A binder for this bacterial phosphotyrosine protein phosphatase I domain-containing protein faces a mixed surface. Greasy side chains on the target's helices sit among charged ones, beside loops with exposed backbone groups. The problem is to cover the grease without leaving polar groups stranded away from water.

The target sequence is: MNIHFVSYGHVFRSRLAEAYLKFLLRKHKNIQITSSGIKYEKEINGPIAWYAMKILVDHQLTPYMSDTPLITTKEILEKQDHVIFLDEASHDYSKKRLGYKDRKHDVWNVEYLPPEKTGSAASLDKDLFIIKRSEQIFKNIKEHCHRYSNDLSTSEIPYIESLY

The starting design, a two-helix minibinder, is: SLEEEKERLLQAWSRARKKIDRYLEELEESDDEDSEEVKKIKKKLKKASKLADKLFKRLTKAIRKMNA

Here is the predicted structure of the unmutated complex.
Amino acid sequence: MNIHFVSYGHVFRSRLAEAYLKFLLRKHKNIQITSSGIKYEKEINGPIAWYAMKILVDHQLTPYMSDTPLITTKEILEKQDHVIFLDEASHDYSKKRLGYKDRKHDVWNVEYLPPEKTGSAASLDKDLFIIKRSEQIFKNIKEHCHRYSNDLSTSEIPYIESLY
Amino acid sequence: SLEEEKERLLQAWSRARKKIDRYLEELEESDDEDSEEVKKIKKKLKKASKLADKLFKRLTKAIRKMNA
């Protein structure tokens, strides 16, 4: 079963969602979890936001992170059994610009936090804001992942077992 | 190897970020924003932030090389 997260920049929300769901489902060998971004620009955005990496380290999730960002394509989306868009903009772009025809999908509506300059010139108030806000967004991602994992155990496991 | 360099940079960056977290906590607990203690913490925080930025740039460069 292929589960795929889509966000805007692919440096924060989808990276955290991928890592956390991989952790929750770590004992399920038949589940593949990946992510991409509709506007990832590897030389500008990537590969990961510093506040995303901080959360991965602080929450001991680095074993579950991907090092390789992906740009969202129609071909990627059509290979997935379930696509999870982190906001409406990512979903709309996938339909209107990439030609994605909706299959099993959800929109989680996780708050967008635009990429910020990580340089030493950033103010202390800005760094503290980013740290606190990113932890709040991660809490929302964890809540979504837990609900999804519970729903999956009640609806998808019998189907997977019936294929064998 | 690039994987070993990435891991060393991640650990060094993580240590710098933990110092920043401690300094931010100390600033939030301070009652007097104009004290010499607060001035010292802000100076240490600025230094740790510059180091963290440098290390993170090196870390992301290493990750990009692994992906090339």

All structures and binding outcomes here come from computation, and none from measurement. Each step mutates the current lead, initially the starting design. Residues belong to the binder unless marked as the target's.

What do L10R, L24P, E28P and K42H do together? Leu10 rests on target Met53, Leu24 grazes target Leu128 and Ile131, Glu28 pairs with target Lys132, and Lys42 has no regular partner. The set is predicted to be very harmful, leaving no reliable binding pose. Prolines may distort the first helix, and arginine brings charge to a greasy contact.

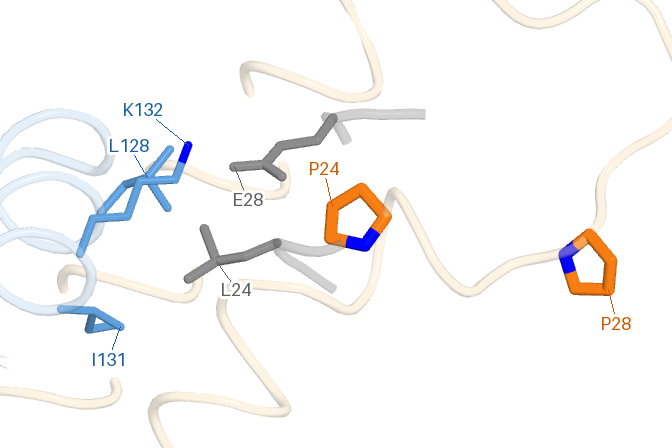
L24P and E28P overlaid on the starting pose, with old side chains gray, new ones orange, and target Leu128, Ile131 and Lys132 blue. Each close-up shows one of several predicted models, with close polar atoms joined by dashes; the text goes by what most predictions agree on, which may be fewer bonds.

How about L10H, I63M and M66I? Leu10 covers target Met53, Ile63 meets target Pro47 and Asp67, and Met66 skims that aspartate. The prediction is again very harmful, with no dependable pose. Polar histidine may be a poor cover for methionine.

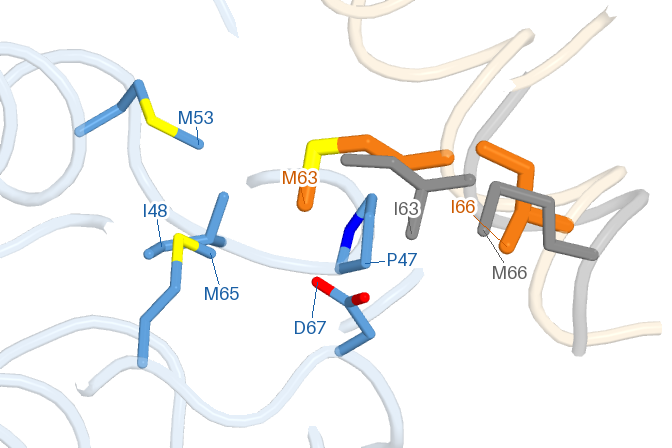
I63M and M66I near target Pro47, Met65 and Asp67.

What follows from W13G, L45W, K50Q and R64L? Trp13 lies across target Trp50, Met53 and Lys54, and Leu45 touches target Leu124. Lys50 is free, while Arg64 contacts target Pro47 and hydrogen-bonds to the target's Gly46 backbone. These mutations are predicted to be severely harmful, and docking becomes uncertain. Losing the broad tryptophan ring is a likely contributor.

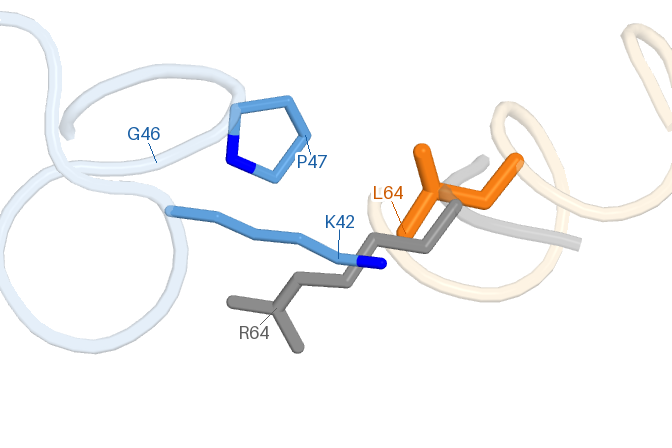
R64L beside target Lys42, Gly46 and Pro47.

Where do L45E, K50Q and D53P lead? Leu45 sits against target Leu124, Lys50 lacks a partner, and Asp53 brushes target Thr118 and Gly119. The result is predicted to be harmful. Glu45 hardly reaches the target leucine, the other two make no lasting contact, and Arg17 leaves target Trp50. Charge probably suits that leucine poorly, though the proline could also matter.

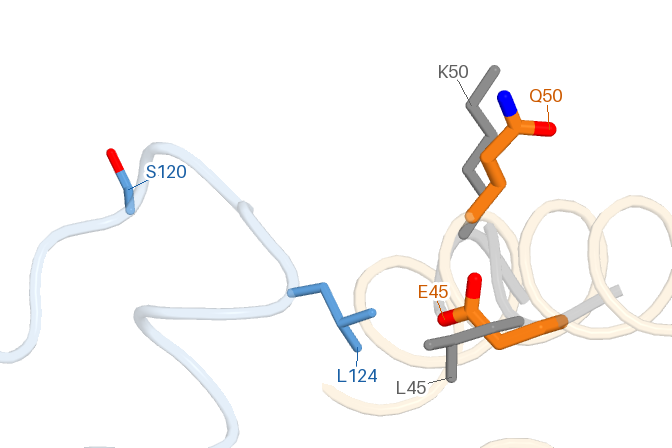
L45E and K50Q near target Ser120 and Leu124.

What happens with L9V, D53A and N67S? Leu9 has no stable contact, Asp53 grazes target Thr118 and Gly119, and Asn67 hydrogen-bonds to target Thr68 and the target's Asp67 backbone. The trio is predicted to be very harmful, yielding no trustworthy pose. Shorter serine may miss those bonds, but the cause is unresolved.

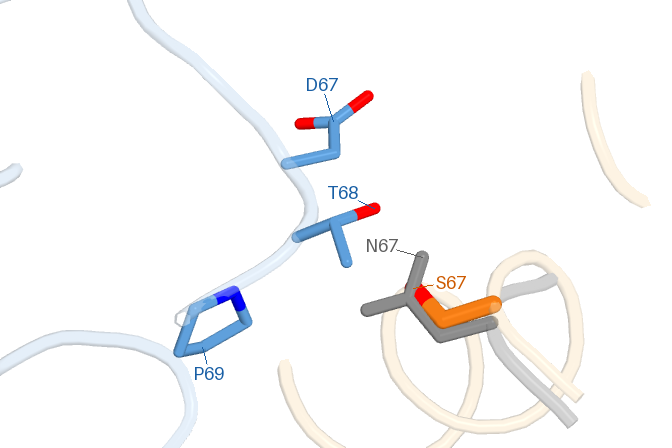
N67S overlaid on the starting pose, by target Asp67, Thr68 and Pro69.

How does the design respond to E28L, L59V and R64K? Glu28 forms a salt bridge with target Lys132, Leu59 brushes target Met53, and Arg64 holds target Gly46 and Pro47. The predicted effect is strongly harmful. The binder shifts: Lys64 pairs with target Asp67, Leu10 reaches target Val57, Val59 stays peripheral and Leu28 finds no partner. The new contacts apparently cannot replace the old arrangement.

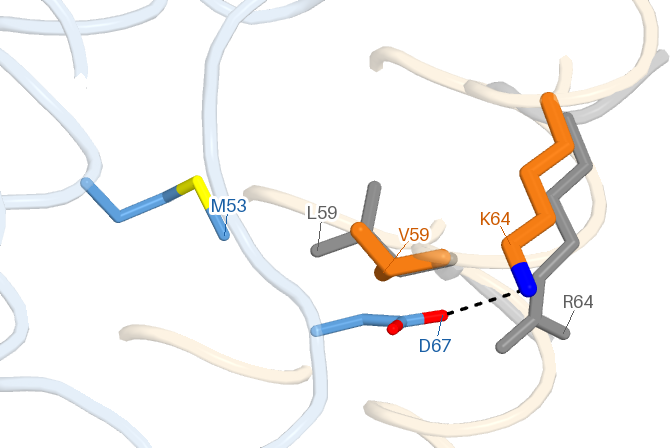
R64K and L59V near target Met53 and Asp67, with the old binder overlaid on the new pose.

What comes of L10N, R17T, D53L and N67S? Leu10 and Arg17 cover target Met53 and Trp50, Asp53 skims target Thr118 and Gly119, and Asn67 bonds to target Asp67 and Thr68. This combination is predicted to be very harmful, with no convincing pose. Short polar residues at 10 and 17 may leave the greasy patch uncovered.

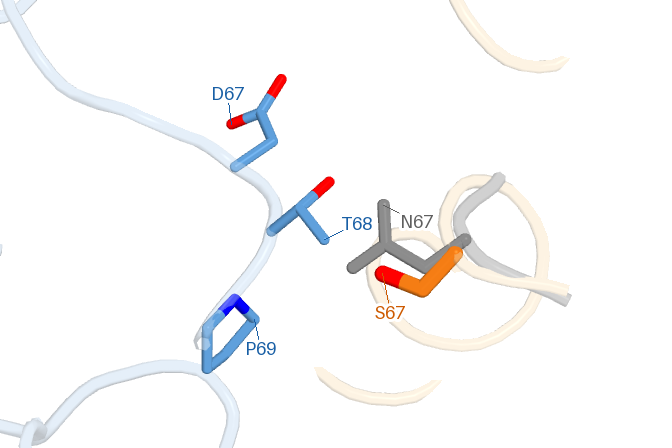
N67S overlaid on the starting pose, beside target Asp67 and Thr68.

And L24F, D53A and T60Q? Leu24 only grazes target Leu128 and Ile131, Asp53 brushes target Thr118 and Gly119, and Thr60 rests on target Pro47. The step is predicted to be helpful, and all three mutations enter the current lead. Phe24 settles on target Leu128, while Gln60 keeps the proline contact and hydrogen-bonds to the backbone of target Asn45 and Ile48. Ala53 is free, and Arg17 gains a salt bridge to target Asp127. Greater reach at 24 and 60 plausibly helps, though neither is tested alone.

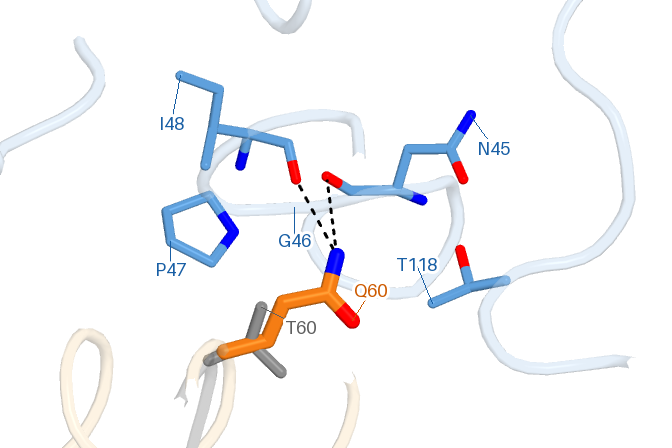
T60Q with target Asn45, Gly46, Pro47 and Ile48.

What changes with L45F, A53M and I63T? Leu45 meets target Leu124, Ala53 has no partner, and Ile63 lies on target Pro47 and Asp67. Together they are predicted to be very harmful. Phe45 spreads onto target Ser123 and Asp127, Met53 reaches target Trp50, Thr63 keeps the same partners, and Asn67 stops resting on target Thr68. With contacts mostly gained, the size of the setback is unexplained.

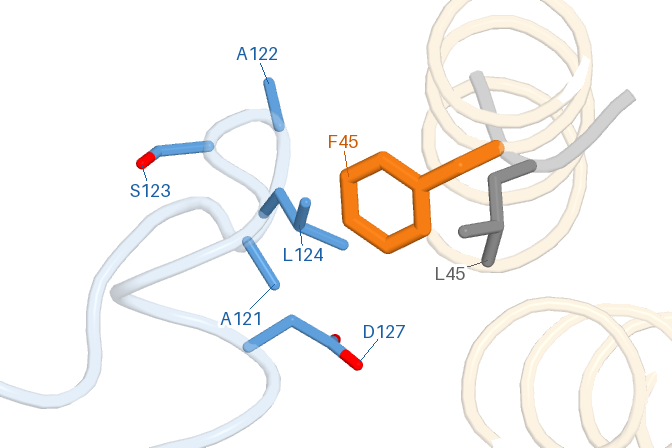
L45F near target Ser123, Leu124 and Asp127.

How do L10M, R17Q, D21M and K42Y fare? Leu10 touches target Met53, Arg17 engages target Trp50 and Asp127, Asp21 pairs with target Lys54 near target Asp58, and Lys42 skims target Leu124. The outcome is predicted to be severely harmful, without a reliable pose. Removing charged partners at both 17 and 21 may be costly.

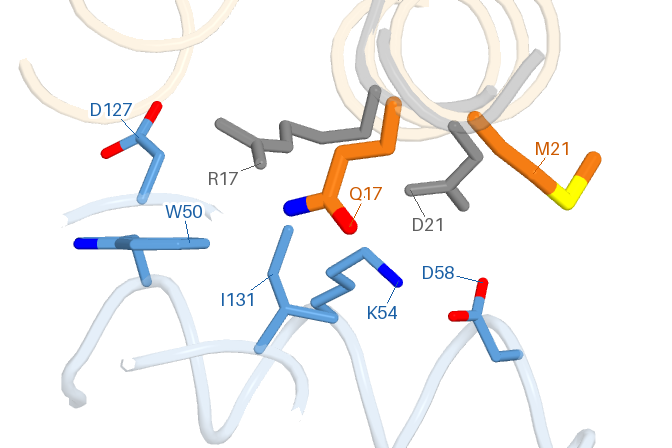
R17Q and D21M overlaid on the current lead's pose, near target Trp50, Lys54 and Asp127.

What about D21K, A53G and R64K? Asp21 sits between an attractive target Lys54 and a repulsive target Asp58, Ala53 is free, and Arg64 contacts target Lys42, Gly46 and Pro47. The set is predicted to be very harmful, and no clear pose emerges. Lys21 could repel the target's Lys54, and glycine may loosen the second helix.

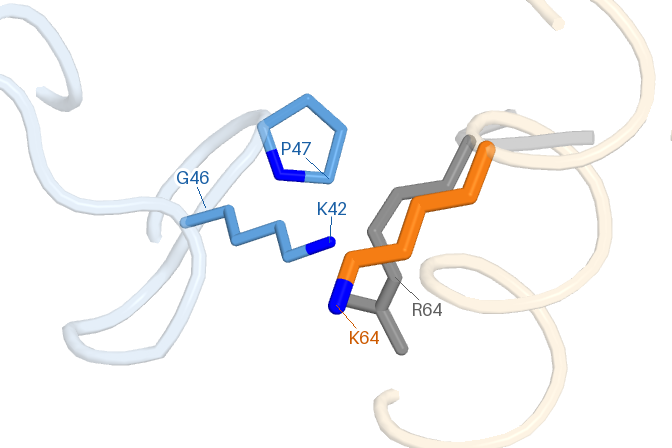
R64K overlaid on the current lead's pose, by target Lys42, Gly46 and Pro47.

What is the effect of A53K, K57P and M66H? Ala53 and Lys57 lack steady partners, and Met66 brushes target Asp67. The change is predicted to be harmless but no gain, so the current lead stays. Lys53 bonds to the target's Ala122 backbone, Pro57 is free and His66 remains peripheral, while Asn67 loses target Thr68. Gains and losses may cancel, even with a proline in the helix.

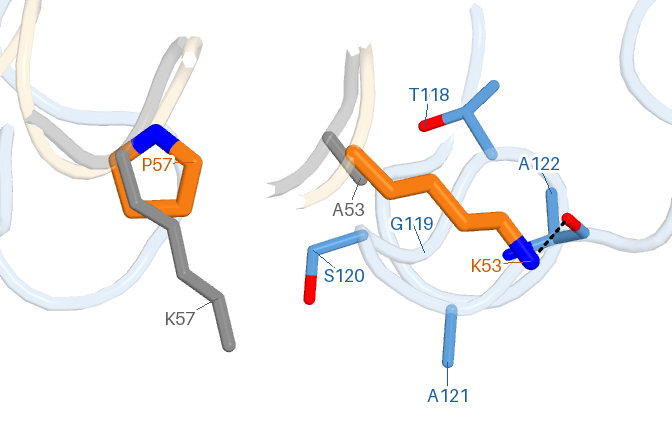
A53K and K57P near the target stretch from Thr118 to Ala122.

How do W13Y, E28D, K57E and Q60R play out? Trp13 spans target Trp50, Met53 and Lys54, Glu28 pairs with target Lys132, Lys57 is free, and Gln60 bonds to target Asn45 and Ile48. They are predicted to be very harmful, leaving the pose uncertain. Tyrosine and aspartate may be too small, and arginine lacks glutamine's hydrogen-bond acceptor.

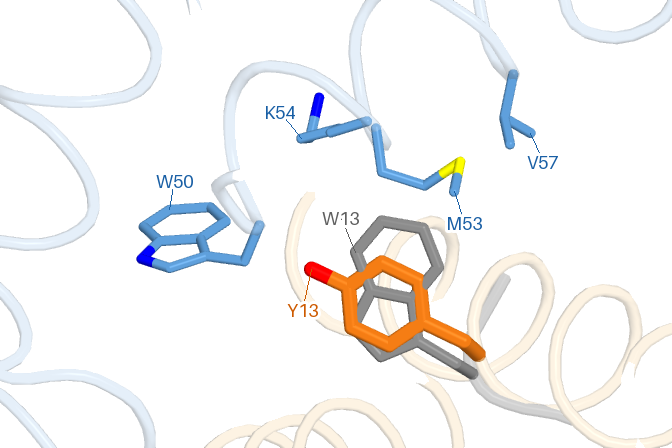
W13Y overlaid on the current lead's pose, by target Trp50, Met53 and Lys54.

What do R17I, D21K, L45I and K46Y bring? Arg17 contacts target Trp50 and Asp127, Asp21 pairs with target Lys54, and Leu45 and, faintly, Lys46 touch target Leu124. The prediction is strongly harmful, with no settled pose. Charge reversal at 21 is again a suspect, and isoleucine's early branch suits helices less well.

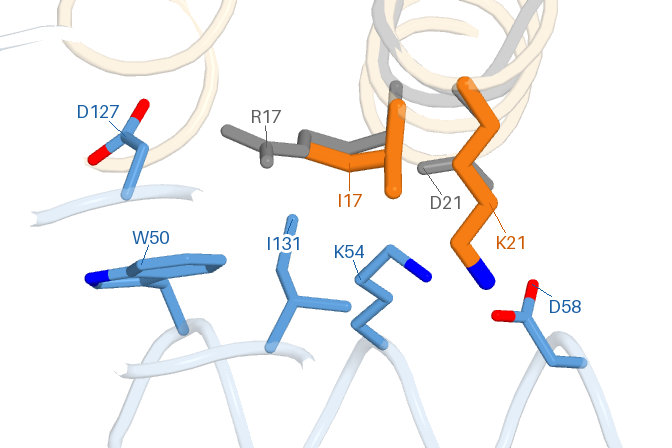
R17I and D21K overlaid on the current lead's pose, near target Trp50, Lys54 and Asp58.

Where do K6Y, S14A, R17M and N67S take the design? Lys6 pairs with target Asp67, Ser14 grazes target Val57, Arg17 engages target Trp50 and Asp127, and Asn67 bonds to target Asp67 and Thr68. This set is predicted to be helpful and joins the current lead. Tyr6 lies on target Met65, Met17 on target Trp50 and Lys54, and Ser67 on target Asp67 and Thr68, while Ala14 stays marginal. Phe24, Leu59 and Ile63 add contacts with target Ile131, Met53 and Met65, respectively. Broader nonpolar coverage seems to outweigh the lost polar bonds, and N67S is evidently acceptable in this company.

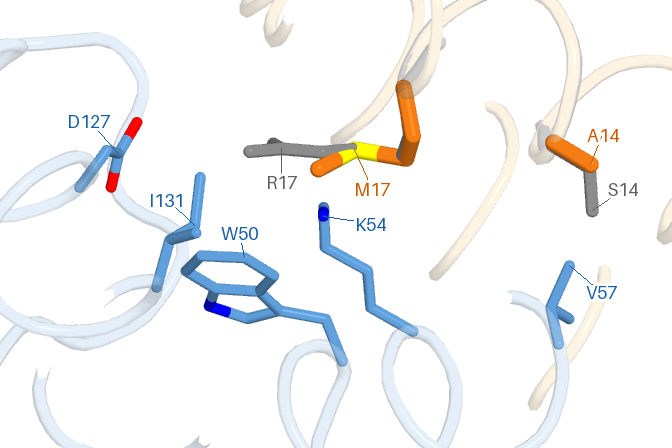
R17M and S14A near target Trp50, Lys54 and Val57.

What results from Y6M, A14F, K50I and I63H? Tyr6 touches target Met65, Ala14 and Lys50 skim target Val57 and Ala121, and Ile63 covers target Pro47, Met65 and Asp67. The combination is predicted to be very harmful, with no credible pose. Phenylalanine may crowd the interface, and histidine may suit the greasy loop residues poorly.

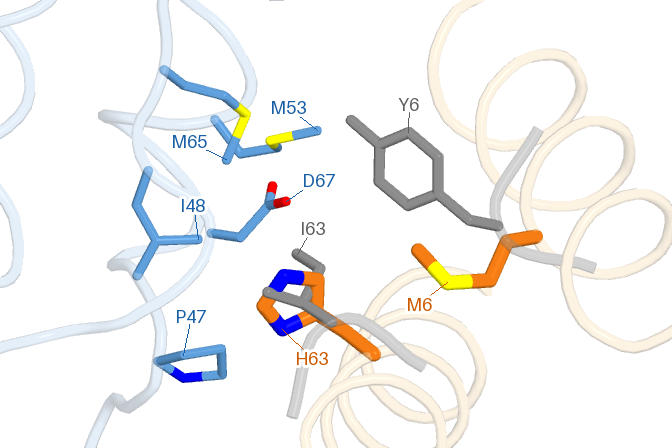
I63H and Y6M near target Pro47, Met65 and Asp67.

How about I41T, R64V and M66L? Ile41 is free, Arg64 contacts target Lys42, Gly46 and Pro47, and Met66 grazes target Asp67. These are predicted to be harmless, without improving on the current lead. Val64 keeps only target Pro47, Thr41 and Leu66 gain nothing, and Tyr6, Phe24 and Leu59 each lose some contact. Arginine's backbone bond therefore looks dispensable here.

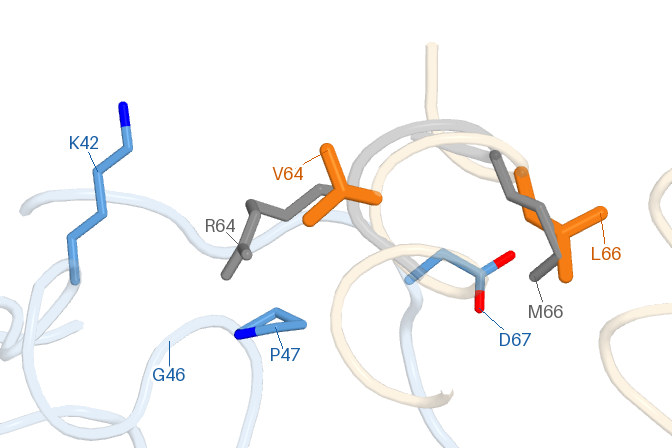
R64V and M66L near target Gly46, Pro47 and Asp67.

The best design carries K6Y, S14A, R17M, L24F, D53A, T60Q and N67S, and has a confidently predicted interface: SLEEEYERLLQAWARAMKKIDRYFEELEESDDEDSEEVKKIKKKLKKASKLAAKLFKRLQKAIRKMSA

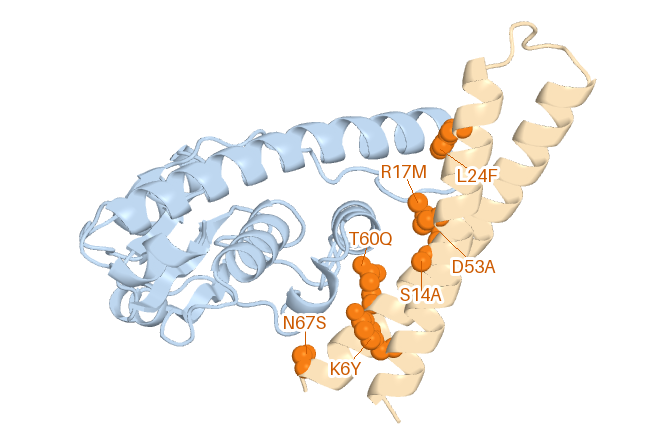
The final complex, with the target pale blue, the binder pale orange and mutated side chains as orange spheres.

Because mutations come in groups, the lessons for single positions are inferences. The predictions favor a nonpolar core of Leu10, Trp13, Met17 and the never-mutated Phe56 over target Trp50 and Met53. They favor Phe24 and Leu45 against target Leu124 and its neighbors, and Tyr6 and Ile63 around target Met65. Polar groups do well with specific partners: Gln60 at the target's Asn45 to Ile48 backbone, and Asp21 and Glu28 opposite target Lys54 and Lys132. Positions 53, 64 and 66 allow some variety. The predictions argue against polar residues at 10 or 63, smaller ones at 13, replacing Leu45, and giving up the acids at 21 and 28.